A methionine at the very start of the target's chain marks one end of the binding site, leading into a strand whose backbone is open to pairing with a partner. The target is a bacterial pentose-5-phosphate-3-epimerase, possibly just one domain of it, and the binder is a 73-residue miniprotein.

Target sequence: MKIAPSILSADFANLLQDVKEIEEDADLLHIDVMDGHFVPNITIGPVVVKALRQYTSLPFDVHLMIENPDLYIEDFVKAGADIITVHQEACVHLHRTIQRIKGHEVHIRCCTESCHTS

Starting binder sequence: GVNIIEQAMRPRSRAFNLHVEGKSLSTLMREGMNVAKDIRARYDHLVSEEWTLKFEIKRDSNGRYYLGMTLYQ

Predicted starting complex, target first:
């Protein structure tokens, strides 16, 4: 079993410091992206992912809880995501988007509504 | 290809919450990691290497911290 801390647990004023605290024990980072439309909260975007990418070797599991995630997948790939999880019900052109990013070493996961119960 | 999309659409997630006592946010990342490591030590023999245990420090409606956990493939 792998362990993936969510960066939402971090103090964002000291994000890298908090990541470094658990880096040795974690297998990957879980990065919850929310747009205030698919879910009520707004969290972070590709700028935060890009800022972290060069300072840790941990794989990034980016969970897109956003409307129209197919519009943004490429931005998160370029920012350094290793896994991108999207919600099937939010995707209009997912297959076409996956075709466009073919050749990048990134894994796309689809989940259903049950994946974000908390 | 296409098989990757079909496999990724299977429900492979379980969510549960664990109580954490009123600790400061600055210590909760380490505490969550310690809980997750204890869960792995107890249950790792029952799951495959493909399972991932996510944890997140959350706040309830009263502002108290709790540990939200999700086990997924």
């Amino acid at each position: 079993m792998k362990i993936a801390p969510s960066i939402l647990s971090a103090d964002f004023a000291n994000l890298l410091q908090d990541v470094k605290e658990i880096e040795e024990d974690a297998d990957l980072l879980h990065i919850d992206v929310m747009d205030g439309h698919f879910v009520p909260n707004i969290t972070i975007g590709p700028v935060v992912v890009k800022a972290l990418r060069q300072y840790t070797s941990l794989p990034f599991d980016v969970h897109l809880m956003i409307e129209n995630p197919d519009l943004y997948i490429e931005d998160f790939v370029k920012a350094g995501a290793d896994i991108i999880t999207v919600h099937q019900e939010a995707c209009v052109h997912l297959h076409r988007t996956i075709q466009r990013i073919k050749g990048h070493e990134v894994h796309i996961r689809c989940c259903t509504e049950s994946c974000h119960t908390s | 290809g296409v098989n990757i999309i079909e496999q990724a659409m299977r429900p492979r997630s379980r969510a549960f919450n664990l109580h954490v006592e009123g600790k400061s946010l600055s210590t909760l990342m380490r505490e969550g990691m310690n809980v997750a490591k204890d869960i792995r030590a107890r249950y790792d023999h029952l799951v495959s290497e493909e399972w991932t245990l996510k944890f997140e420090i959350k706040r309830d409606s009263n502002g108290r911290y709790y540990l939200g956990m999700t086990l997924y493939q």

Every structure and effect described here comes from comparing computer predictions, and none has been measured.

At the outset, the binder's first strand pairs with the target's backbone from Lys2 to Ser6. Its second helix covers target Ile3, Pro5 and Ile22, and its second strand reaches target His30, Asp61 and Arg109. Each candidate is compared with the baseline, the best design so far. Below, residues belong to the binder unless labelled as the target's.

Q: True or false: the candidate with E50Q, W51Y and F55Y is predicted to bind less tightly than the starting design.

A: False; it is predicted to bind more tightly, and all three replacements enter the baseline. Loop residue 50 has no steady contact in either form, and Tyr51 keeps the backbone hydrogen bond to target Lys2. On the first strand, Tyr55 covers target Ile3 and Pro5 as phenylalanine did. In the second helix, Leu25 and Met29 gain contact with target Ala10, while Arg30 loses its salt bridge to target Asp25. A slight reseating may explain the gain, but no single replacement can be credited.

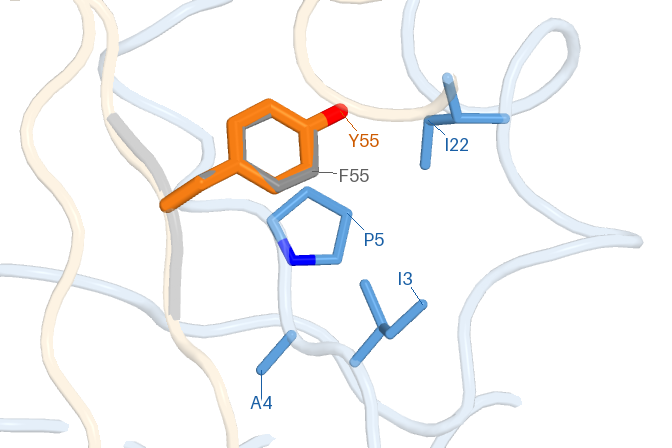
F55Y beside target Ile3, Ala4, Pro5 and Ile22, with the old side chain gray, the new one orange and target residues blue. Only one of the repeated predictions is pictured each time, with dashes for its possible hydrogen bonds; only those that persist from model to model count as bonds in the text.

Q: Do A15V, Y55I and E56S help or hurt predicted binding?

A: They hurt badly. Ile55 keeps the strand pairing but no longer covers target Ile3 and Pro5, and Ser56 gives up glutamate's packing against target Ser6 and Leu8. Position 15, in the first helix, makes no steady contact either way. The shorter strand side chains probably leave the interface underfilled.

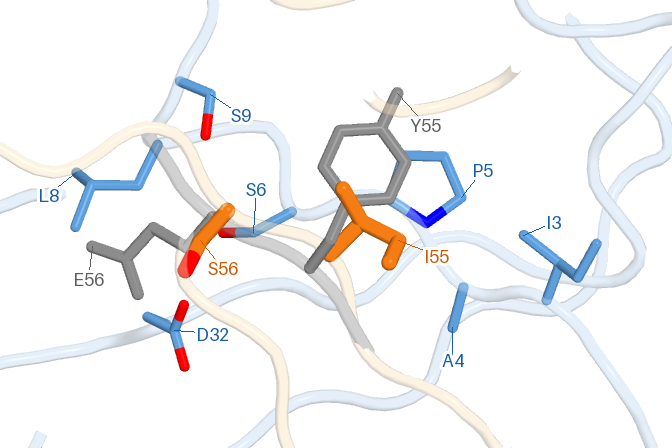
Y55I and E56S with target Ile3, Pro5, Ser6 and Leu8.

Q: Is the candidate with L25F and Y72R expected to bind more tightly than the baseline?

A: No; predicted binding is far weaker. Phe25 adds contact with target Asp11. On the second strand, Tyr72 hydrogen-bonded to target His30 and Asp61 and lay against target Arg109. Arg72 forms a salt bridge with that aspartate but loses the histidine and sits near the target's arginine, so repulsion may offset the new attraction.

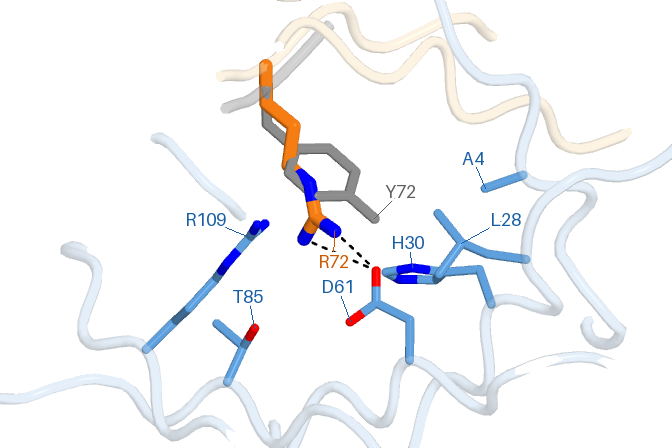
Y72R among target His30, Asp61 and Arg109.

Q: Would L25T, K37Y and I57Q be a predicted improvement?

A: No, a step backward. Thr25 loses leucine's contact with target Ala10, while Gln57 preserves the strand's contacts with target Ser9. In the second helix, Tyr37 trades lysine's salt bridge with target Asp25 for a hydrogen bond to that residue's backbone. Arg30 regains its own bridge to the aspartate, apparently without making up the difference.

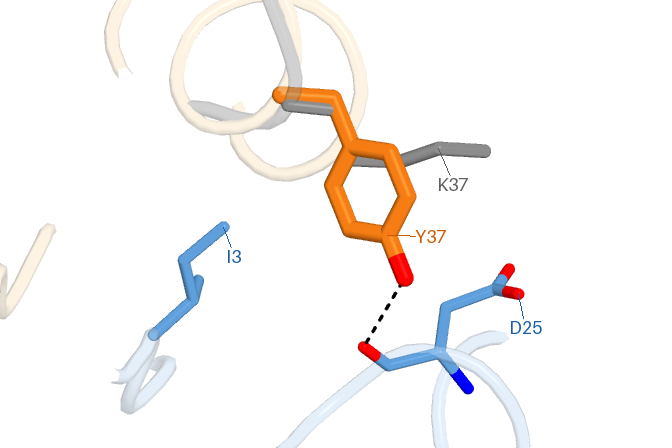
K37Y next to target Ile3 and Asp25.

Q: True or false: L25M with A36K weakens predicted binding.

A: True, and severely; the model finds no reliable placement for the binder. Leu25 rested on target Ala10, and Ala36, also in the second helix, on target Ile3. A long, charged lysine plausibly fits poorly in that snug nonpolar spot, though its effect cannot be separated from the methionine's.

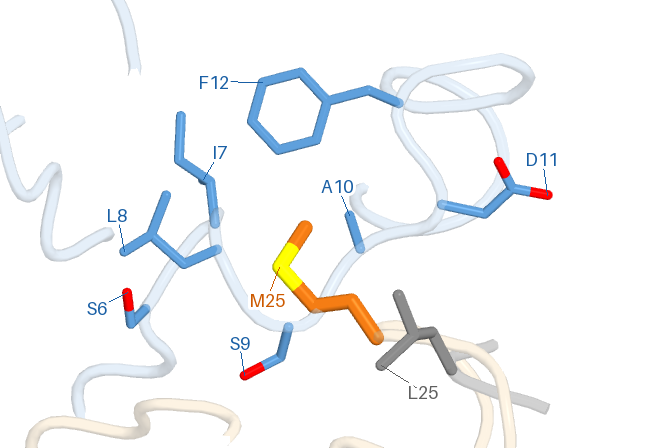
L25M, overlaid on the baseline's pose, near target Ser9, Ala10 and Asp11.

Q: In the model, do M33I, R40A and V47I help or hurt?

A: They hurt a great deal. From the second helix, Met33 spans target Ile3, Pro5, Ile22, Asp25 and Ala26, whereas branched Ile33 misses the proline. Further along, Ala40 gives up arginine's packing on target Ile3 and its salt bridge with target Asp27. Loop residue 47 still touches target Met1. Lost reach along the helix is the likely cost.

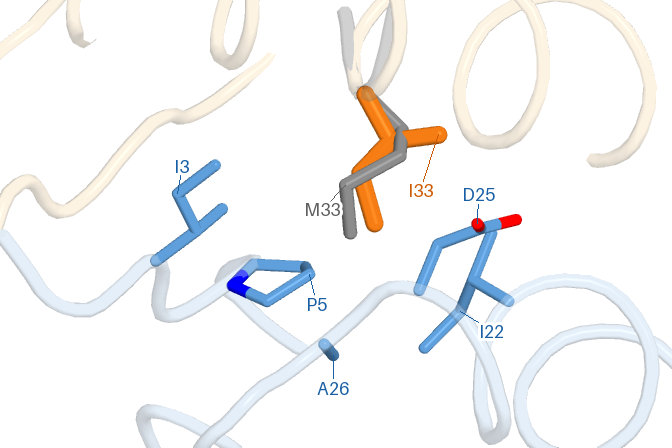
M33I against target Ile3, Pro5, Ile22, Asp25 and Ala26.

Q: Do L25V, D44M and K54L give tighter predicted binding?

A: No; it is much weaker. Val25 shifts from target Ala10 to Asp11. At the helix's far end, Met44 cannot reproduce aspartate's hydrogen bond to the backbone of target Met1. Strand residue Leu54 gains packing but forfeits lysine's salt bridge with target Asp32, and Tyr72 slips off target His30. Nonpolar contact seems a poor substitute for these polar links.

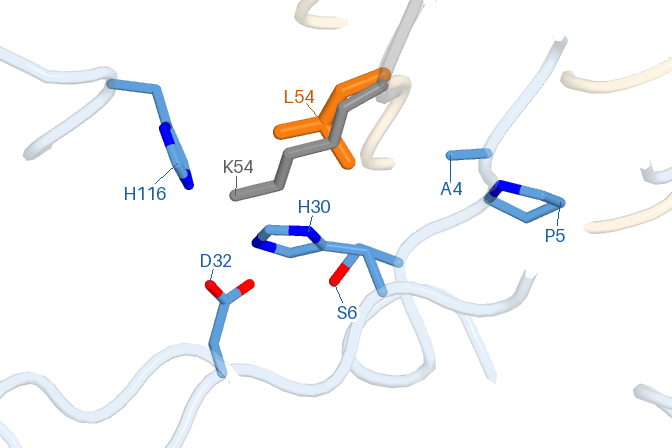
K54L with target Ser6, His30, Asp32 and His116.

Q: Is the candidate with L53Y and E56Q predicted to improve on the baseline?

A: No, it is a large step backward. Tyr53 keeps leucine's packing on target Met1 and its backbone bonds to target Lys2 and Ala4. Gln56 retains its packing and removes a negative charge near target Asp32, which might seem helpful. Leu25 leaves target Ala10, but the contacts do not explain so large a drop.

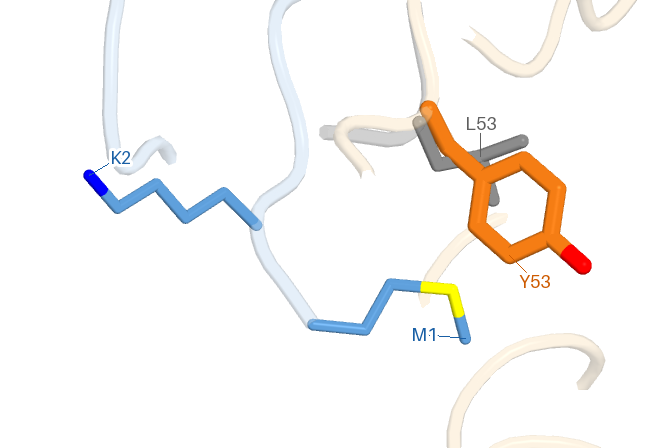
L53Y beside target Met1 and Lys2.

Q: True or false: R40Y with Y51W is expected to loosen binding.

A: True, by a wide margin. Trp51 restores the starting residue and keeps its backbone bond. Tyr40 still covers target Met1 and Ile3 but cannot form a salt bridge with target Asp27, and Tyr72 and Gln73 lose hold of target Arg109. Together with the earlier alanine, this suggests that charge matters at position 40.

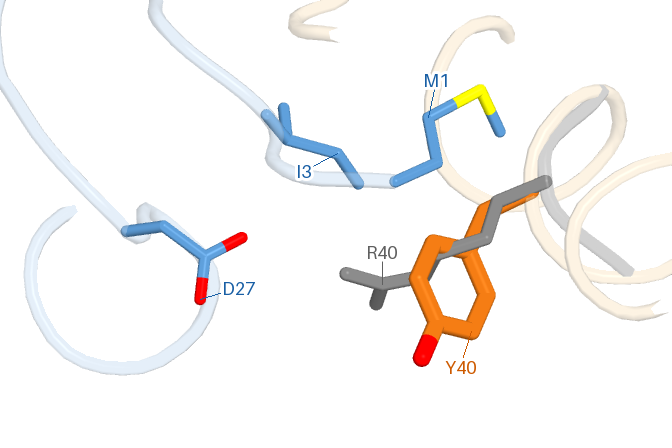
R40Y with target Met1, Ile3 and Asp27.

Q: Are N17H, Y55D and Q73E predicted to help or hurt?

A: They hurt greatly, leaving no dependable model of the complex. Asn17, in the first helix, had no steady contact. Asp55 would put a charge where a ring covered nonpolar target Ile3 and Pro5, a likely penalty. Terminal Gln73 bonded to target Arg109 through its backbone, so its side chain's role is less clear.

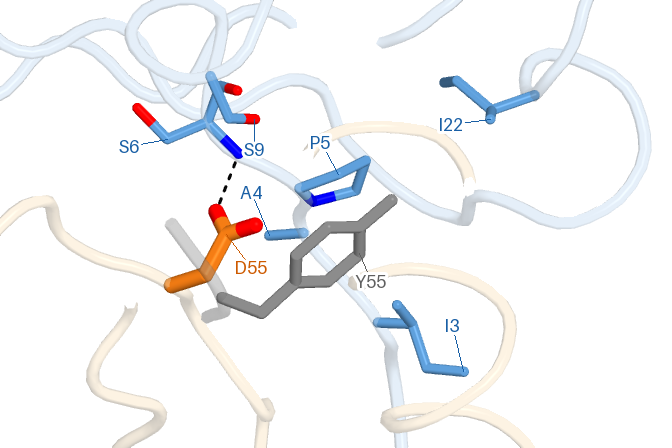
Y55D, overlaid on the baseline's pose, near target Ile3, Pro5 and Ile22.

Q: Does the candidate with A15Q, S26E and E56Y bind more tightly in the model?

A: No; predicted binding is weaker. Gln15 only grazes the target, and Tyr56 leaves target Ser6 and Leu8 for Thr117. In the second helix, Glu26 loses serine's hydrogen bond to target Asp18, as might be expected when one acid faces another.

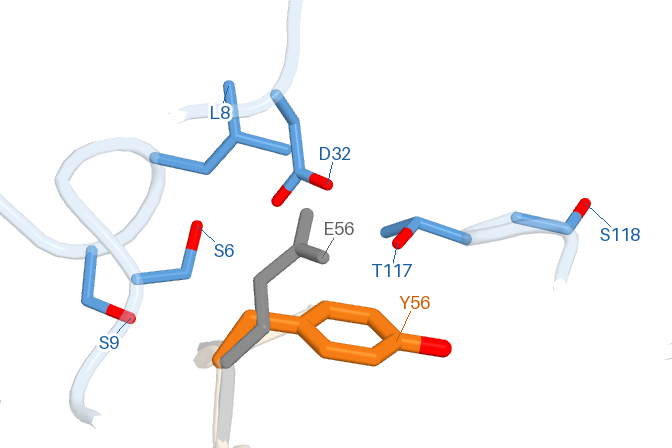
E56Y with target Ser6, Leu8, Asp32 and Thr117.

Q: Would M9V, I39L and E56L count as a predicted improvement?

A: No, a setback. In the first helix, Val9 loses the contact that methionine makes with target Met1 in the baseline. Position 39 only brushes that residue either way. Leu56 keeps target Ser6 but misses Leu8, and these small packing losses may add up.

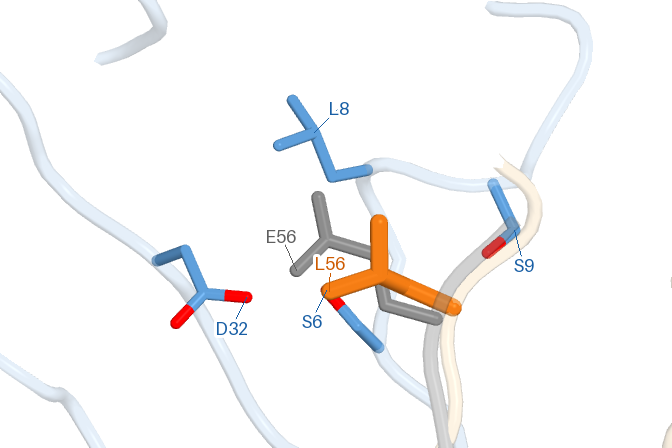
E56L with target Ser6, Leu8, Ser9 and Asp32.

Q: True or false: M33A with E56M lowers predicted affinity.

A: True, it is predicted to fall. Met56 preserves the packing on target Ser6 and Leu8 without glutamate's charge. Ala33, however, touches only target Asp25, leaving the nonpolar patch that methionine covered. That gap is the more obvious explanation, although the pair is tested together.

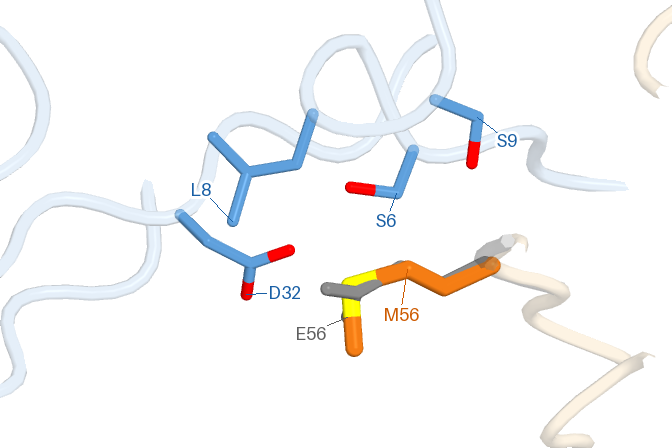
E56M with target Ser6, Leu8, Ser9 and Asp32.

Q: Do K37I and D44I help or hurt the modelled interaction?

A: They hurt severely, and the binder's position becomes uncertain. Isoleucine can supply neither the salt bridge from Lys37 to target Asp25 nor the hydrogen bond from Asp44 to target Met1. The second helix probably loses two polar anchors at once.

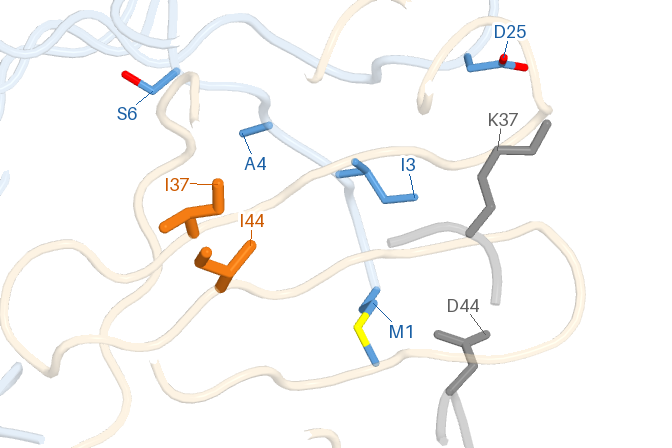
K37I and D44I, overlaid on the baseline's pose, with target Met1, Ile3 and Asp25.

Q: Should K37R, Y43L and E56D tighten binding, according to the prediction?

A: No; predicted binding weakens. Arg37 keeps lysine's packing and salt bridge, and helix position 43 stays at the fringe of target Met1. Shorter Asp56 loses the packing on target Ser6 and Leu8 yet remains near target Asp32, so it may keep the repulsion without the benefit.

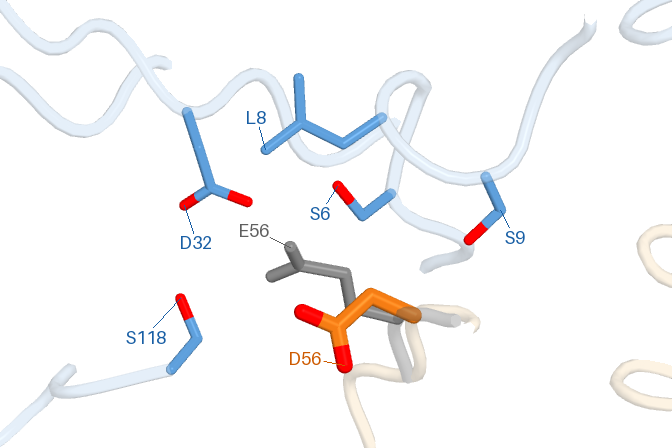
E56D with target Ser6, Leu8 and Asp32.

Q: Is N17F with L53K a predicted advance on the baseline?

A: No, a major step backward, with no trustworthy bound arrangement. Position 17 had no steady contact, whereas Leu53 lay on target Met1 in the paired strand. A charge may be unwelcome in that nonpolar setting, though Phe17 could also disturb the binder's fold.

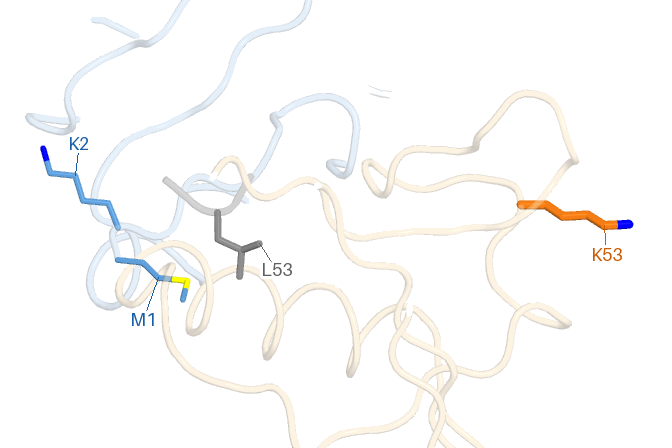
L53K, overlaid on the baseline's pose, beside target Met1 and Lys2.

Q: True or false: L53V with Y55R is predicted to bind less tightly.

A: True, far less tightly, and again the model cannot settle on a placement. Valine shortens the side chain that reached target Met1, and arginine brings charge to target Ile3 and Pro5. Both residues pair with the target's backbone, so poor packing here could unsettle the whole strand.

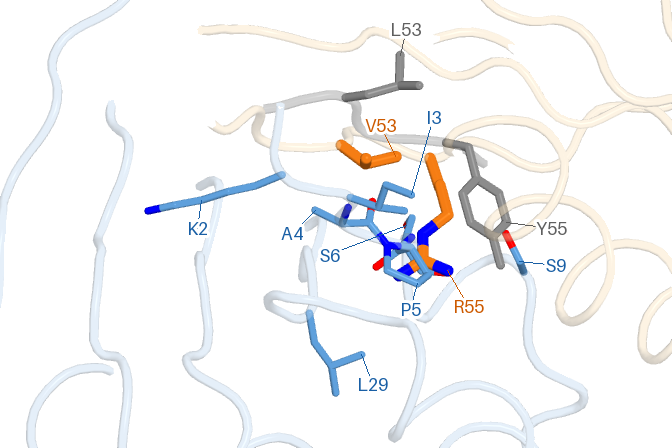
L53V and Y55R, overlaid on the baseline's pose, along target Lys2 to Ser6.

Q: Do L18K and T52I help or hurt predicted binding?

A: They help, and both join the baseline. Position 18, in the first helix, makes no steady contact before or after. On the first strand, Thr52 leaned on target Lys2, whereas Ile52 meets target Leu28. That nonpolar match is a plausible source of the gain, but an indirect contribution from Lys18 remains possible.

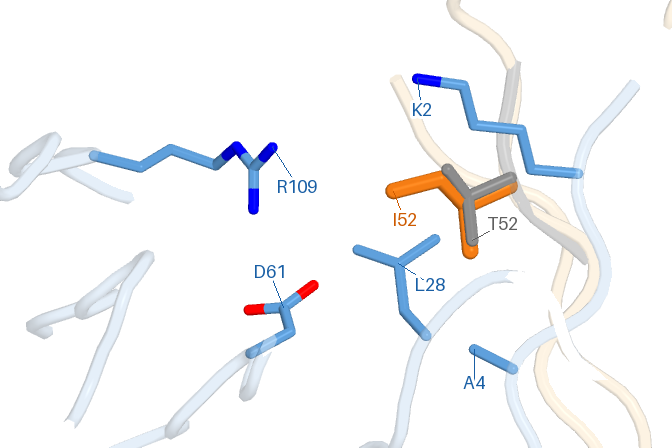
T52I with target Lys2, Ala4 and Leu28.

Q: Are L53M, I57V and Q73I expected to bind more tightly than this new baseline?

A: No; predicted binding is far weaker. Met53 adds contact with target Ile3, Val57 keeps its contacts with target Ser9, and Arg30 recovers its salt bridge. Ile73 loses the backbone hydrogen bond to target Arg109. That may loosen the binder's tail, but it hardly explains the size of the drop.

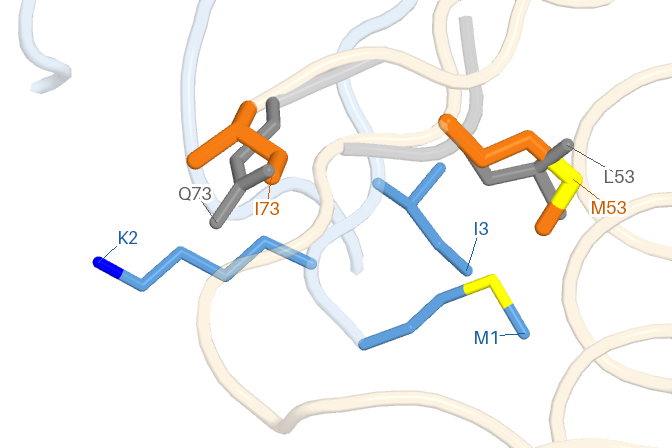
L53M and Q73I, with target Met1, Lys2 and Ile3 drawn.

The best design overall carries L18K, E50Q, W51Y, T52I and F55Y. It has a confidently modelled interface and is predicted to bind far better than the start.

Final binder sequence: GVNIIEQAMRPRSRAFNKHVEGKSLSTLMREGMNVAKDIRARYDHLVSEQYILKYEIKRDSNGRYYLGMTLYQ

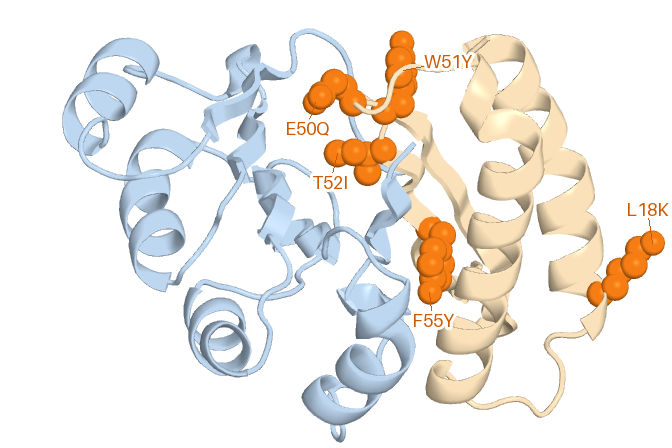
The final complex, with the target pale blue, the binder pale orange and side chains that differ from the start as orange spheres.

Since every candidate combines replacements, the preferences at single positions remain inferences. The predictions favor a strand at binder positions 51 to 57, paired with the target's backbone and backed by nonpolar side chains. These are leucine at 53 on target Met1, an aromatic ring at 55 over target Ile3 and Pro5, and isoleucine at 52 against target Leu28. From the helix, they favor a long, flexible Met33, a small Ala36 and leucine at 25.

Around that core, the predictions favor Lys37, Arg40 and Lys54 facing target Asp25, Asp27 and Asp32, respectively. Ser26, Asp44, Tyr72 and the backbone of Gln73 supply hydrogen bonds. Glu56 is worth keeping despite the nearby acid, as no candidate replacing it comes out ahead. The changes to avoid are charges at 36, 53 or 55, shorter side chains at 33 or 55, and trading the surrounding salt bridges and hydrogen bonds for nonpolar bulk.